Swapping side chains on a minibinder against a LUD domain protein

The target was a LUD domain-containing protein from Pseudomonadota, and this sequence may be just one domain of it: MNSRERILARIGQALGRPGDPAPAGIEGHLQSHPRGPRPVLEGDAIARFRERAARMASDVAQANAMTDVPGVIARYLEQQRLPLRAVCWPALTRLDWRAAGIQTEARAARADDLVGITGVFAAIAETGTLMLLSGPDTPATVSLLPETHVAVVEVSRVVATMEDAWDRLRAERGAPPRAVNFVSGPSRTADIEQTVTLGAHGPYRVLIVLVGGA

The starting binder was a 71-residue miniprotein: MKKKKKKELKVKDGDGRYYIVEFYPENTVIYLISNDKEIILYMLEKFLQYFPTPESEEILEKAKKILKELS

In silico complex, binder last:
Amino acid sequence: MNSRERILARIGQALGRPGDPAPAGIEGHLQSHPRGPRPVLEGDAIARFRERAARMASDVAQANAMTDVPGVIARYLEQQRLPLRAVCWPALTRLDWRAAGIQTEARAARADDLVGITGVFAAIAETGTLMLLSGPDTPATVSLLPETHVAVVEVSRVVATMEDAWDRLRAERGAPPRAVNFVSGPSRTADIEQTVTLGAHGPYRVLIVLVGGA
Amino acid sequence: MKKKKKKELKVKDGDGRYYIVEFYPENTVIYLISNDKEIILYMLEKFLQYFPTPESEEILEKAKKILKELS
């Protein structure tokens, strides 16, 4: 038995709450716990996420649509006197960064990158937390190495709780990726860990661009 | 030579950077990044409740001790 299956079984027993993951690990029934109608609950979660992210000292900006995102980011970078240059996830190269004057490179970050632009897998309203999964089109270093992290968050990715985020991960991916980053506000100090596998520090500055849901 | 310690909790003193080294669900590394001790502990506790291991209580108590000693 792999340790993932053992962990999931214990979580279901230990919590004993409504909405716990199903005890068996084989079902595609992860969506078998309806949360009821969503329009009011989704709006509440978005407002809560915004408030909690701001409380954690992240800057929060609004874009009406994904096509507006580069312009919102360019204005922010200018405000902060940062260069209009960024490393970004390959997953975001479809946006017209160039029309907004932002030069982007779609790659993993390096230590001298000042701005990193990512999306998210989920945004967790209860704590104002970003959940980012590592992958070939979503390199984890982009949210970890640059001192400024810009996260593009479509409102459809906002969930109420950390448990909801894990439930969504199991439903959409089946297994966790090799790295998961949870970011709740900017960090103020450089990474002091010397392990190669950790190697990470958080960003000094975080901008969240919420897309939709105004 | 120093290949161990991937699972050891590391915490920075001061205003801010807190992060947690990976837990054992085989190949997954978890990074917790926050400027708030209580948020770090909350996220760690939630993770360990969702993914308990035989070491979960020890990890959580170690994290609480380390964070309590940081000012």
């Amino acid at each position: 038995m792999n340790s993932r299956e053992r962990i999931l079984a214990r979580i279901g027993q230990a919590l004993g709450r409504p909405g716990d993951p199903a005890p068996a690990g084989i079902e595609g029934h992860l969506q078998s716990h309806p949360r009821g109608p969503r329009p009011v609950l989704e709006g509440d979660a978005i407002a809560r996420f915004r408030e909690r992210a701001a409380r954690m000292a992240s800057d929060v900006a609004q874009a009406n649509a994904m096509t507006d995102v580069p312009g919102v980011i360019a204005r922010y970078l200018e405000q902060q006197r940062l260069p209009l240059r960024a490393v970004c996830w390959p997953a975001l190269t479809r946006l017209d960064w160039r029309a907004a004057g932002i030069q982007t490179e779609a790659r993993a970050a390096r230590a001298d990158d000042l701005v990193g632009i990512t999306g998210v897998f989920a945004a967790i309203a209860e704590t104002g937390t970003l959940m980012l999964l590592s992958g070939p089109d979503t390199p984890a270093t982009v949210s970890l190495l640059p001192e400024t992290h810009v996260a593009v968050v479509e409102v459809s990715r906002v969930v109420a709780t950390m448990e909801d985020a894990w439930d969504r991960l199991r439903a959409e991916r089946g297994a966790p990726p090799r790295a998961v980053n949870f970011v709740s506000g900017p960090s103020r100090t450089a990474d002091i860990e010397q392990t190669v596998t950790l190697g990470a520090h958080g960003p000094y500055r975080v901008l969240i661009v919420l897309v939709g849901g105004a | 030579m120093k290949k161990k310690k991937k699972k050891e909790l590391k915490v920075k003193d001061g205003d801010g950077r807190y992060y947690i080294v990976e837990f054992y669900p085989e190949n997954t590394v978890i990074y917790l990044i926050s400027n708030d001790k209580e948020i770090i502990l909350y996220m760690l506790e939630k993770f360990l409740q969702y993914f308990p291991t035989p070491e979960s209580e020890e990890i959580l108590e170690k994290a609480k001790k380390i964070l309590k000693e940081l000012s």

Nothing here was measured: the structures were predicted, and every effect on binding was judged from how a computer model rated the interface.

The site centred on an exposed strand of the target, around V180 to S184. The binder laid its third strand, V29 to S34, alongside it, pairing backbone to backbone. On one side, the binder's first helix covered target M162 and W166, a hydrophobic patch bordered by the charged E126, E163, D167 and R170. On the other, the binder's second strand reached the target loops around S187 and H201. In each round, a script made one or more swaps in the best design so far, and the variant was compared with that design.

1. We began with R17->E. Binder R17, on the second strand, lay against target S187, H201 and G202 and hydrogen-bonded to H201. The variant ranked worse, and the model could not place it reliably. Glutamate is shorter than arginine and opposite in charge, so either the lost contacts or the new acid may have been responsible.

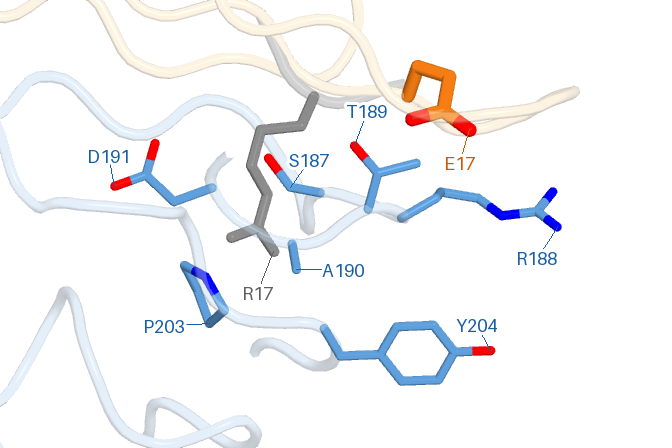
R17->E overlaid on the earlier pose near target S187, R188 and D191, with the old side chain in gray, the new one in orange and target residues in blue. Each close-up shows one of several predicted models, with close polar atoms joined by dashes; the discussion ignores those that don't recur across predictions.

2. Next came S34->E, at the end of the binder's pairing strand, where serine hydrogen-bonded to the backbone of target S184. The modelled interaction got far weaker, and no dependable pose emerged. A small hydroxyl can tuck in beside a backbone, whereas glutamate probably needed more room and could not donate a hydrogen bond in its place.

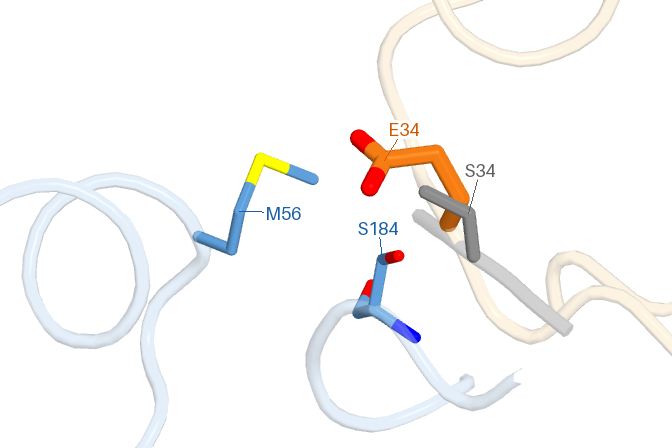
S34->E overlaid on the earlier pose, with target M56 and S184.

3. R17->L again replaced the binder arginine that touched target S187, H201 and G202. The ranking hardly moved, and we kept the starting design. Leucine only grazed target S187, R188, T189 and G202, the binder shifted, and its Y50 lost a hydrogen bond to target R170. Arginine was evidently dispensable, which suggested that the trouble in round 1 came from adding a negative charge.

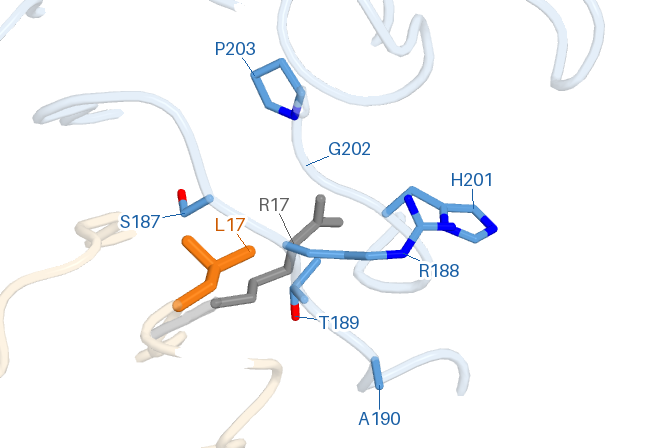
R17->L beside target S187, R188, T189 and G202.

4. This round combined K12->R/I30->L/K46->L. Binder K12, on the first strand, had no lasting contact with the target. I30, on the pairing strand, packed against target W166, V180 and F182, while K46, on the helix, rested on M162 and formed a salt bridge with E163. Together the swaps ranked worse, leaving the binding position uncertain. Leucine at 46 could not make the salt bridge, and leucine generally suits a strand less well than isoleucine, but we could not separate these effects.

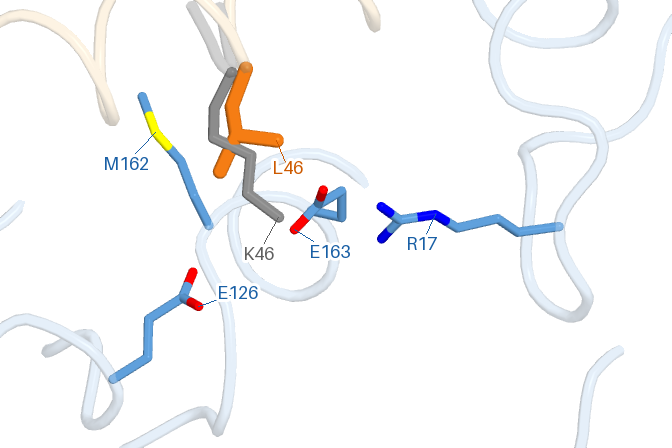
K46->L overlaid on the earlier pose, with target E126, M162 and E163.

5. Then came R17->I/N35->D/Y42->H. Binder R17 still contacted the target loops around S187 and H201. N35, just past the pairing strand, hydrogen-bonded to the backbone of target M56 and P186, and Y42, on the helix, lay on E126 and T127 with a hydrogen bond to E126. This variant ranked far worse and had no trustworthy pose. Aspartate lacks the amide with which asparagine can donate to backbone carbonyls, and histidine has less reach than tyrosine. Either could have mattered, as could the isoleucine.

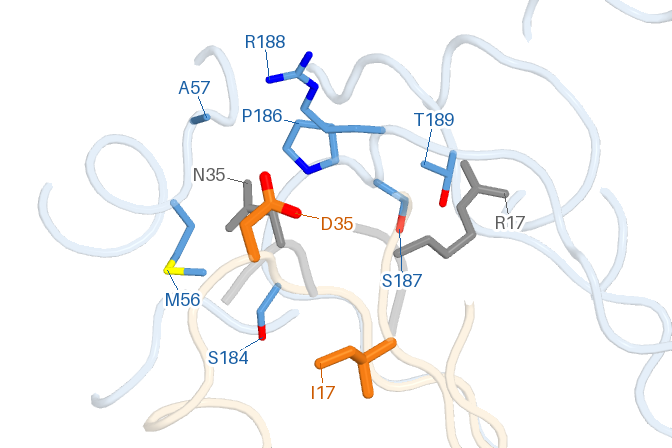
R17->I and N35->D overlaid on the earlier pose, near target M56, P186, S187 and R188.

6. P52->D changed the loop after the binder's helix, where proline only brushed target I7. The modelled interaction got stronger, and this became the best design so far. The aspartate itself had no consistent partner. Instead the pose shifted: binder K46 added a salt bridge to target E126, F47 reached target F182, and R17 stopped packing against H201. The benefit seemed indirect, perhaps because the altered loop let the helix settle differently.

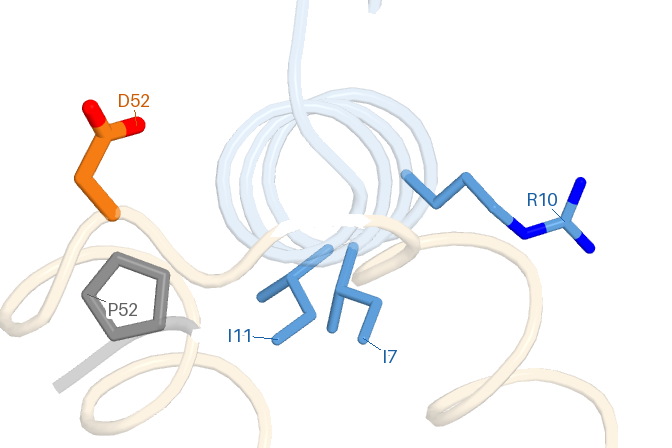
P52->D with target I7, R10 and I11.

7. With D52 in place, we tested F51->L. This phenylalanine, at the end of the binder's helix, packed against target W166. Leucine ranked worse. The binder moved, and the new side chain held no regular contact with the target. Hydrophobic character alone was apparently not enough, and the broad ring may have been needed to reach the tryptophan.

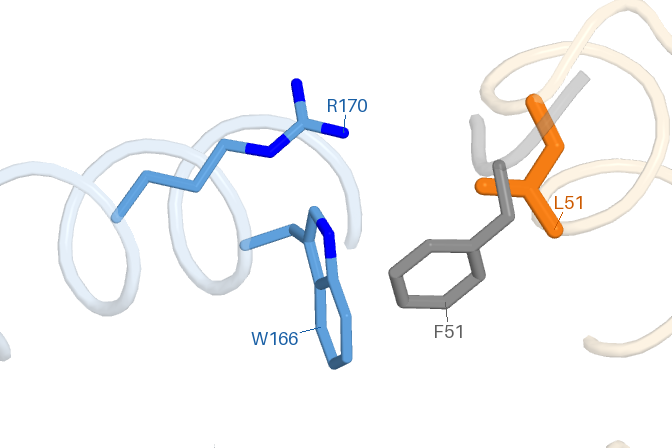
F51->L near target W166 and R170.

8. Y31->A fell in the middle of the pairing strand. Binder Y31 made backbone hydrogen bonds with target V180 and F182, and its ring lay against N181 and A200. The variant ranked better and took over as the best design so far. Alanine kept the backbone pairing and gave up the ring's contacts. In the adjusted pose, binder R17 paired its backbone with target R188, Y18 met G202 and I33 met N181, although N35 lost its bond to M56. The bulky tyrosine had plausibly kept neighbouring parts of the binder from seating well.

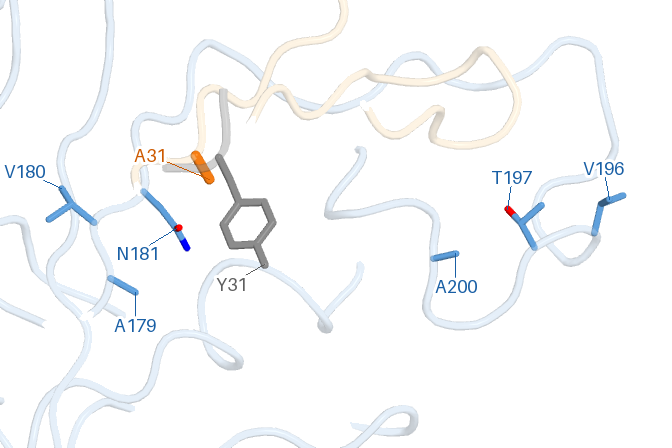
Y31->A with target V180, N181, T197 and A200.

9. The next swap, Q49->G, removed a side chain on the binder's helix that had no persistent target contact. The modelled interaction stayed about as strong, so the swap was not kept. Glycine found no partner either, though the pose moved. It usually destabilizes a helix, but any such cost did not show in this ranking.

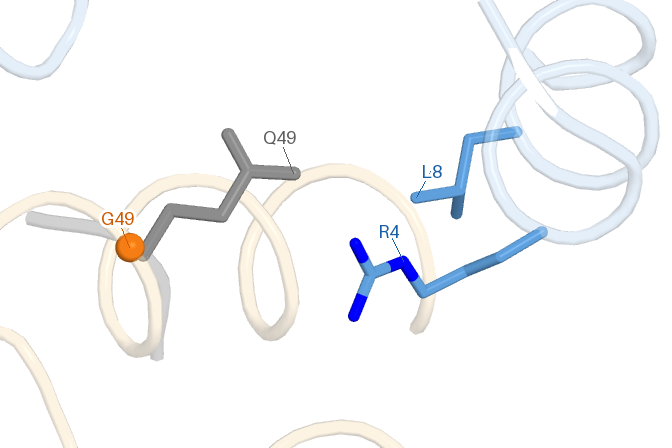
Q49->G with target R4 and L8.

10. F51->D put an acid in place of the binder ring that rested on target W166. The modelled interaction weakened. The binder adopted a different pose, in which the aspartate made no sustained contact. As with leucine, the likely cost was the loss of aromatic packing, and a short charged group was a poor substitute beside a tryptophan.

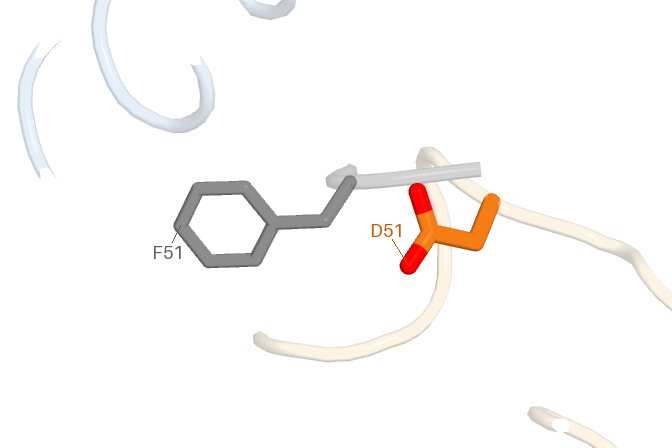
F51->D with the old binder overlaid on the new pose and no target residue near enough to draw.

11. I39->L exchanged one isomer for another early in the binder's helix, where isoleucine packed against target M56. The two designs ranked about level, and isoleucine stayed. After a shift in pose, leucine touched both target M56 and T127. This spot appeared to accept either shape, and the added contact brought no evident gain.

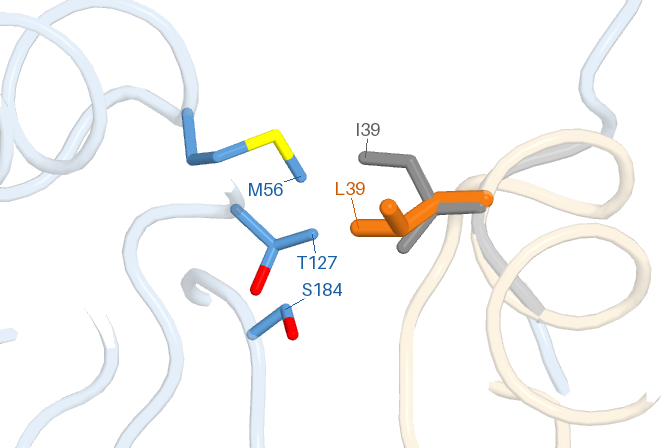
I39->L with target M56, T127 and S184, the old binder overlaid on the new pose.

12. This round brought I30->V/I33->R/K46->R. Binder I30 packed against target W166 and F182. I33 touched N181 and V183 and paired its backbone with F182 and S184, while K46 lay on M162 and formed salt bridges with E126 and E163. The modelled interaction grew stronger, and all three swaps were carried forward. V30 and R46 kept their predecessors' partners. R33 preserved the backbone pairing and the V183 contact, reached target L144 and hydrogen-bonded to N181. As the pose adjusted, binder T28 met target A179, M43 met T129, and N35 regained its bond to M56. Arginine's long stem and polar tip looked well suited to the mixed surface opposite position 33, but no swap was tested alone, so the credit belonged to the set.

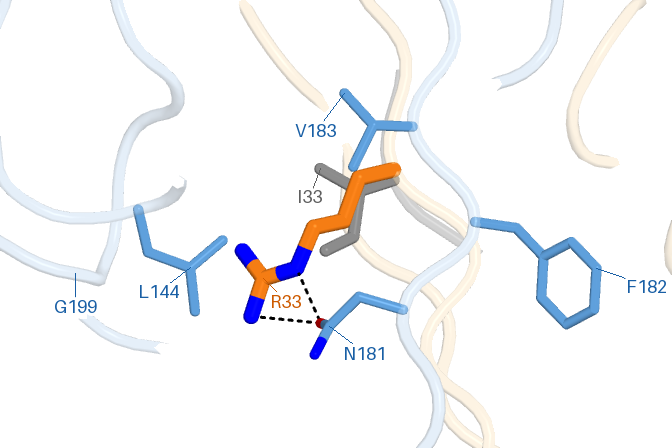
I33->R with target L144, N181, F182 and V183.

13. We then tested L32->F/F51->V/T53->N. Binder L32, on the pairing strand, packed against target F182, F51 lay on W166, and T53, in the following loop, had no stable contact. The ranking fell sharply. F32 still touched F182, but neither V51 nor N53 engaged the target. The binder shifted, losing the contacts of Y18 with target P186 and T28 with A179, along with a salt bridge from E26 to target R170. Losing the ring at 51 fitted the earlier rounds, though extra bulk at 32 may also have contributed.

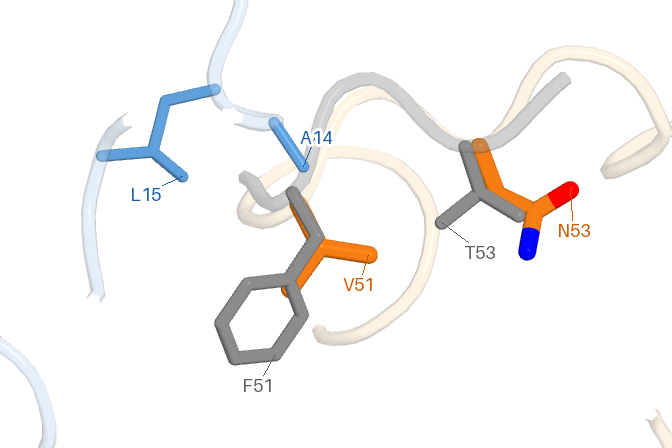
F51->V and T53->N with target A14 and L15, the old binder overlaid on the new pose.

14. N27->D added a charge to the binder loop before the pairing strand, where asparagine had no regular target partner. It made no real difference to the ranking and was left behind. Aspartate also stayed clear of the target, while the pose shifted and binder I39 lost touch with target T127. An acid was probably tolerated because this position lay outside the interface.

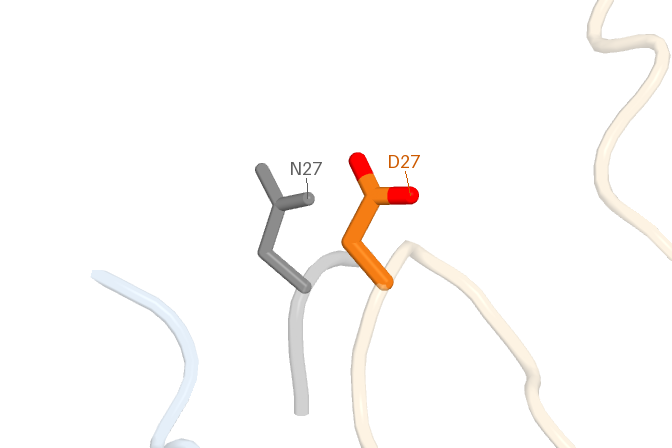
N27->D, with no target residue near enough to draw.

15. Next was V11->A/D13->N/I39->V. Binder V11 and D13, on the first strand, had no lasting target contacts, and I39 packed against target M56 and T127. The combination ranked worse. In the shifted pose, A11 skimmed target T189, N13 remained unengaged, and V39 kept M56 but not T127. Valine may have been too short, yet that same contact had disappeared without penalty in round 14. The contacts therefore did not settle the cause, and changes within the binder's own sheet may have played a part.

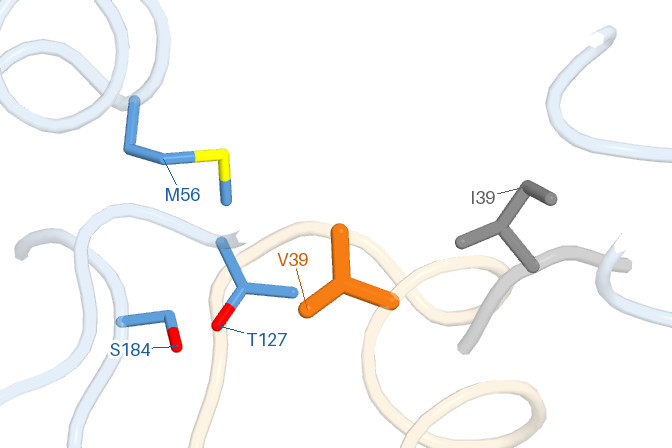
I39->V with target M56, T127 and S184, the old binder overlaid on the new pose.

16. V30->E replaced the pairing-strand valine that sat against target W166 and F182. The modelled interaction became much weaker, and the model no longer settled on a convincing pose. The likely reason was that a carboxylate would be buried against aromatic rings, stripped of water and without a compensating charge.

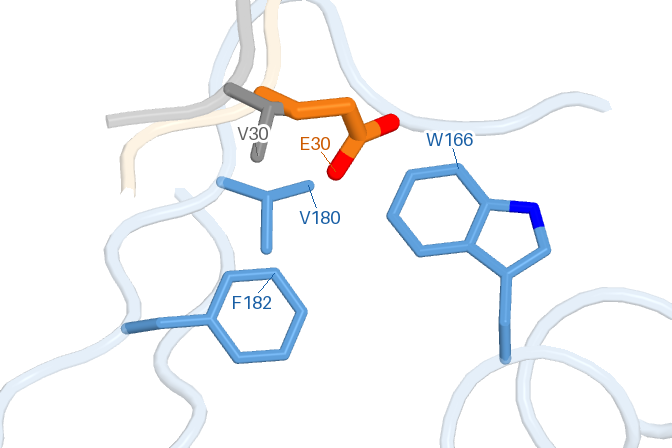
V30->E overlaid on the earlier pose, with target W166, V180 and F182.

17. D15->K/F47->Y/Y50->V altered a binder loop and the helix. D15 only grazed target H201, whereas F47 packed against M162, W166 and F182. Y50 lay across E163, W166, D167 and R170, hydrogen-bonding to D167 and R170. This design ranked worse. K15 had no steady partner, Y47 kept only W166, and V50 touched E163 and W166 without the hydrogen bonds. As the pose moved, binder N35 gained backbone pairing with target S184, but E26 lost R170, T28 lost A179 and V30 lost W166. Adding a hydroxyl in the hydrophobic patch and removing one at its polar rim were both plausible costs.

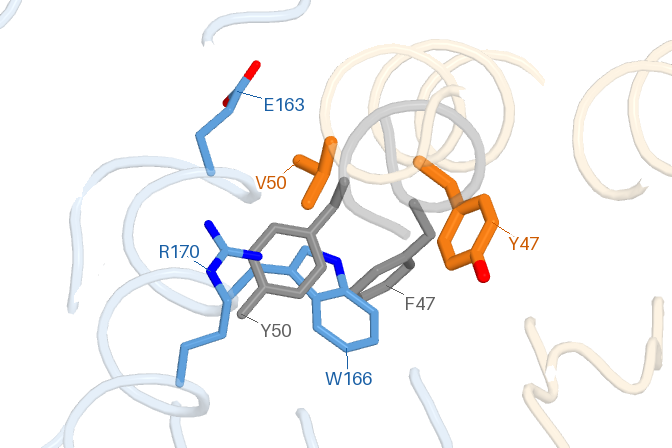
F47->Y and Y50->V with target E163, W166 and R170, the old binder overlaid on the new pose.

18. D36->L changed the loop leading into the binder's helix, where aspartate made only glancing contact with target M56. The modelled interaction got weaker. Leucine did pack against M56, but binder R17 lost its backbone bond to target R188, M43 left T129, and Y50 stopped packing against D167. Aspartate often caps the start of a helix, so losing that support may have outweighed the new hydrophobic contact.

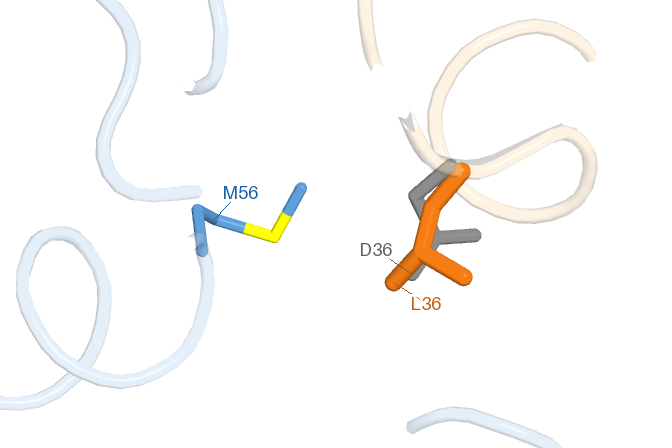
D36->L beside target M56, the old binder overlaid on the new pose.

The best design overall came from round 12 and carried I30->V/Y31->A/I33->R/K46->R/P52->D. It ranked far better than the start, and its interface was predicted with confidence.

Its sequence was: MKKKKKKELKVKDGDGRYYIVEFYPENTVVALRSNDKEIILYMLERFLQYFDTPESEEILEKAKKILKELS

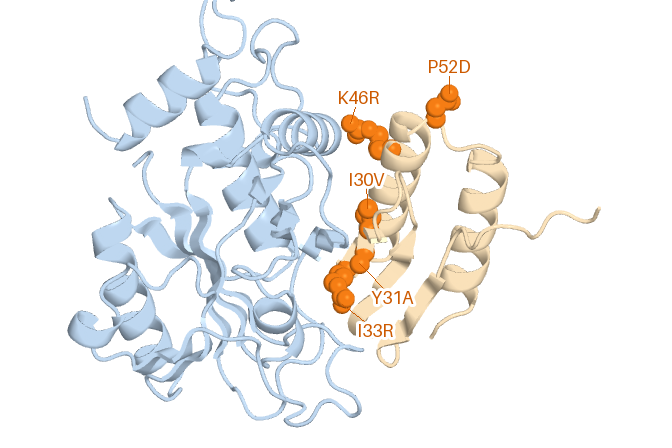
The whole final complex, with the target in pale blue, the binder in pale orange and the side chains that differ from the start as orange spheres.

So what did this target want from a binder? The predictions favored a strand, binder positions 29 to 34, paired along target R178 to S184. Position 30 suited a branched hydrophobic residue, valine or isoleucine, against target W166 and F182, with L32 beside it. Alanine was preferred to tyrosine at 31. Arginine at 33 reached target L144 and N181, though its benefit was seen only in combination. The strand ended with a small serine at 34, followed by N35, both bonding to the target's backbone.

On the binder's helix, the predictions favored phenylalanine at 51 against target W166, and either isoleucine or leucine at 39 against M56. The best design also used M43 and F47 to cover target M162, tyrosines at 42 and 50 to hydrogen-bond at the polar rim, and a positive residue at 46 between target E126 and E163. Those choices were less certain, having been varied only in groups or not at all. In the loops flanking the helix, aspartate was preferred to leucine at 36 and to proline at 52.

The predictions argued against glutamate at binder positions 30 and 34 most strongly, and also at 17, and against giving up the ring at 51. They also cautioned against judging a swap by its own contacts: leucine at 36 gained packing and ranked worse, while alanine at 31 gave some up and ranked better.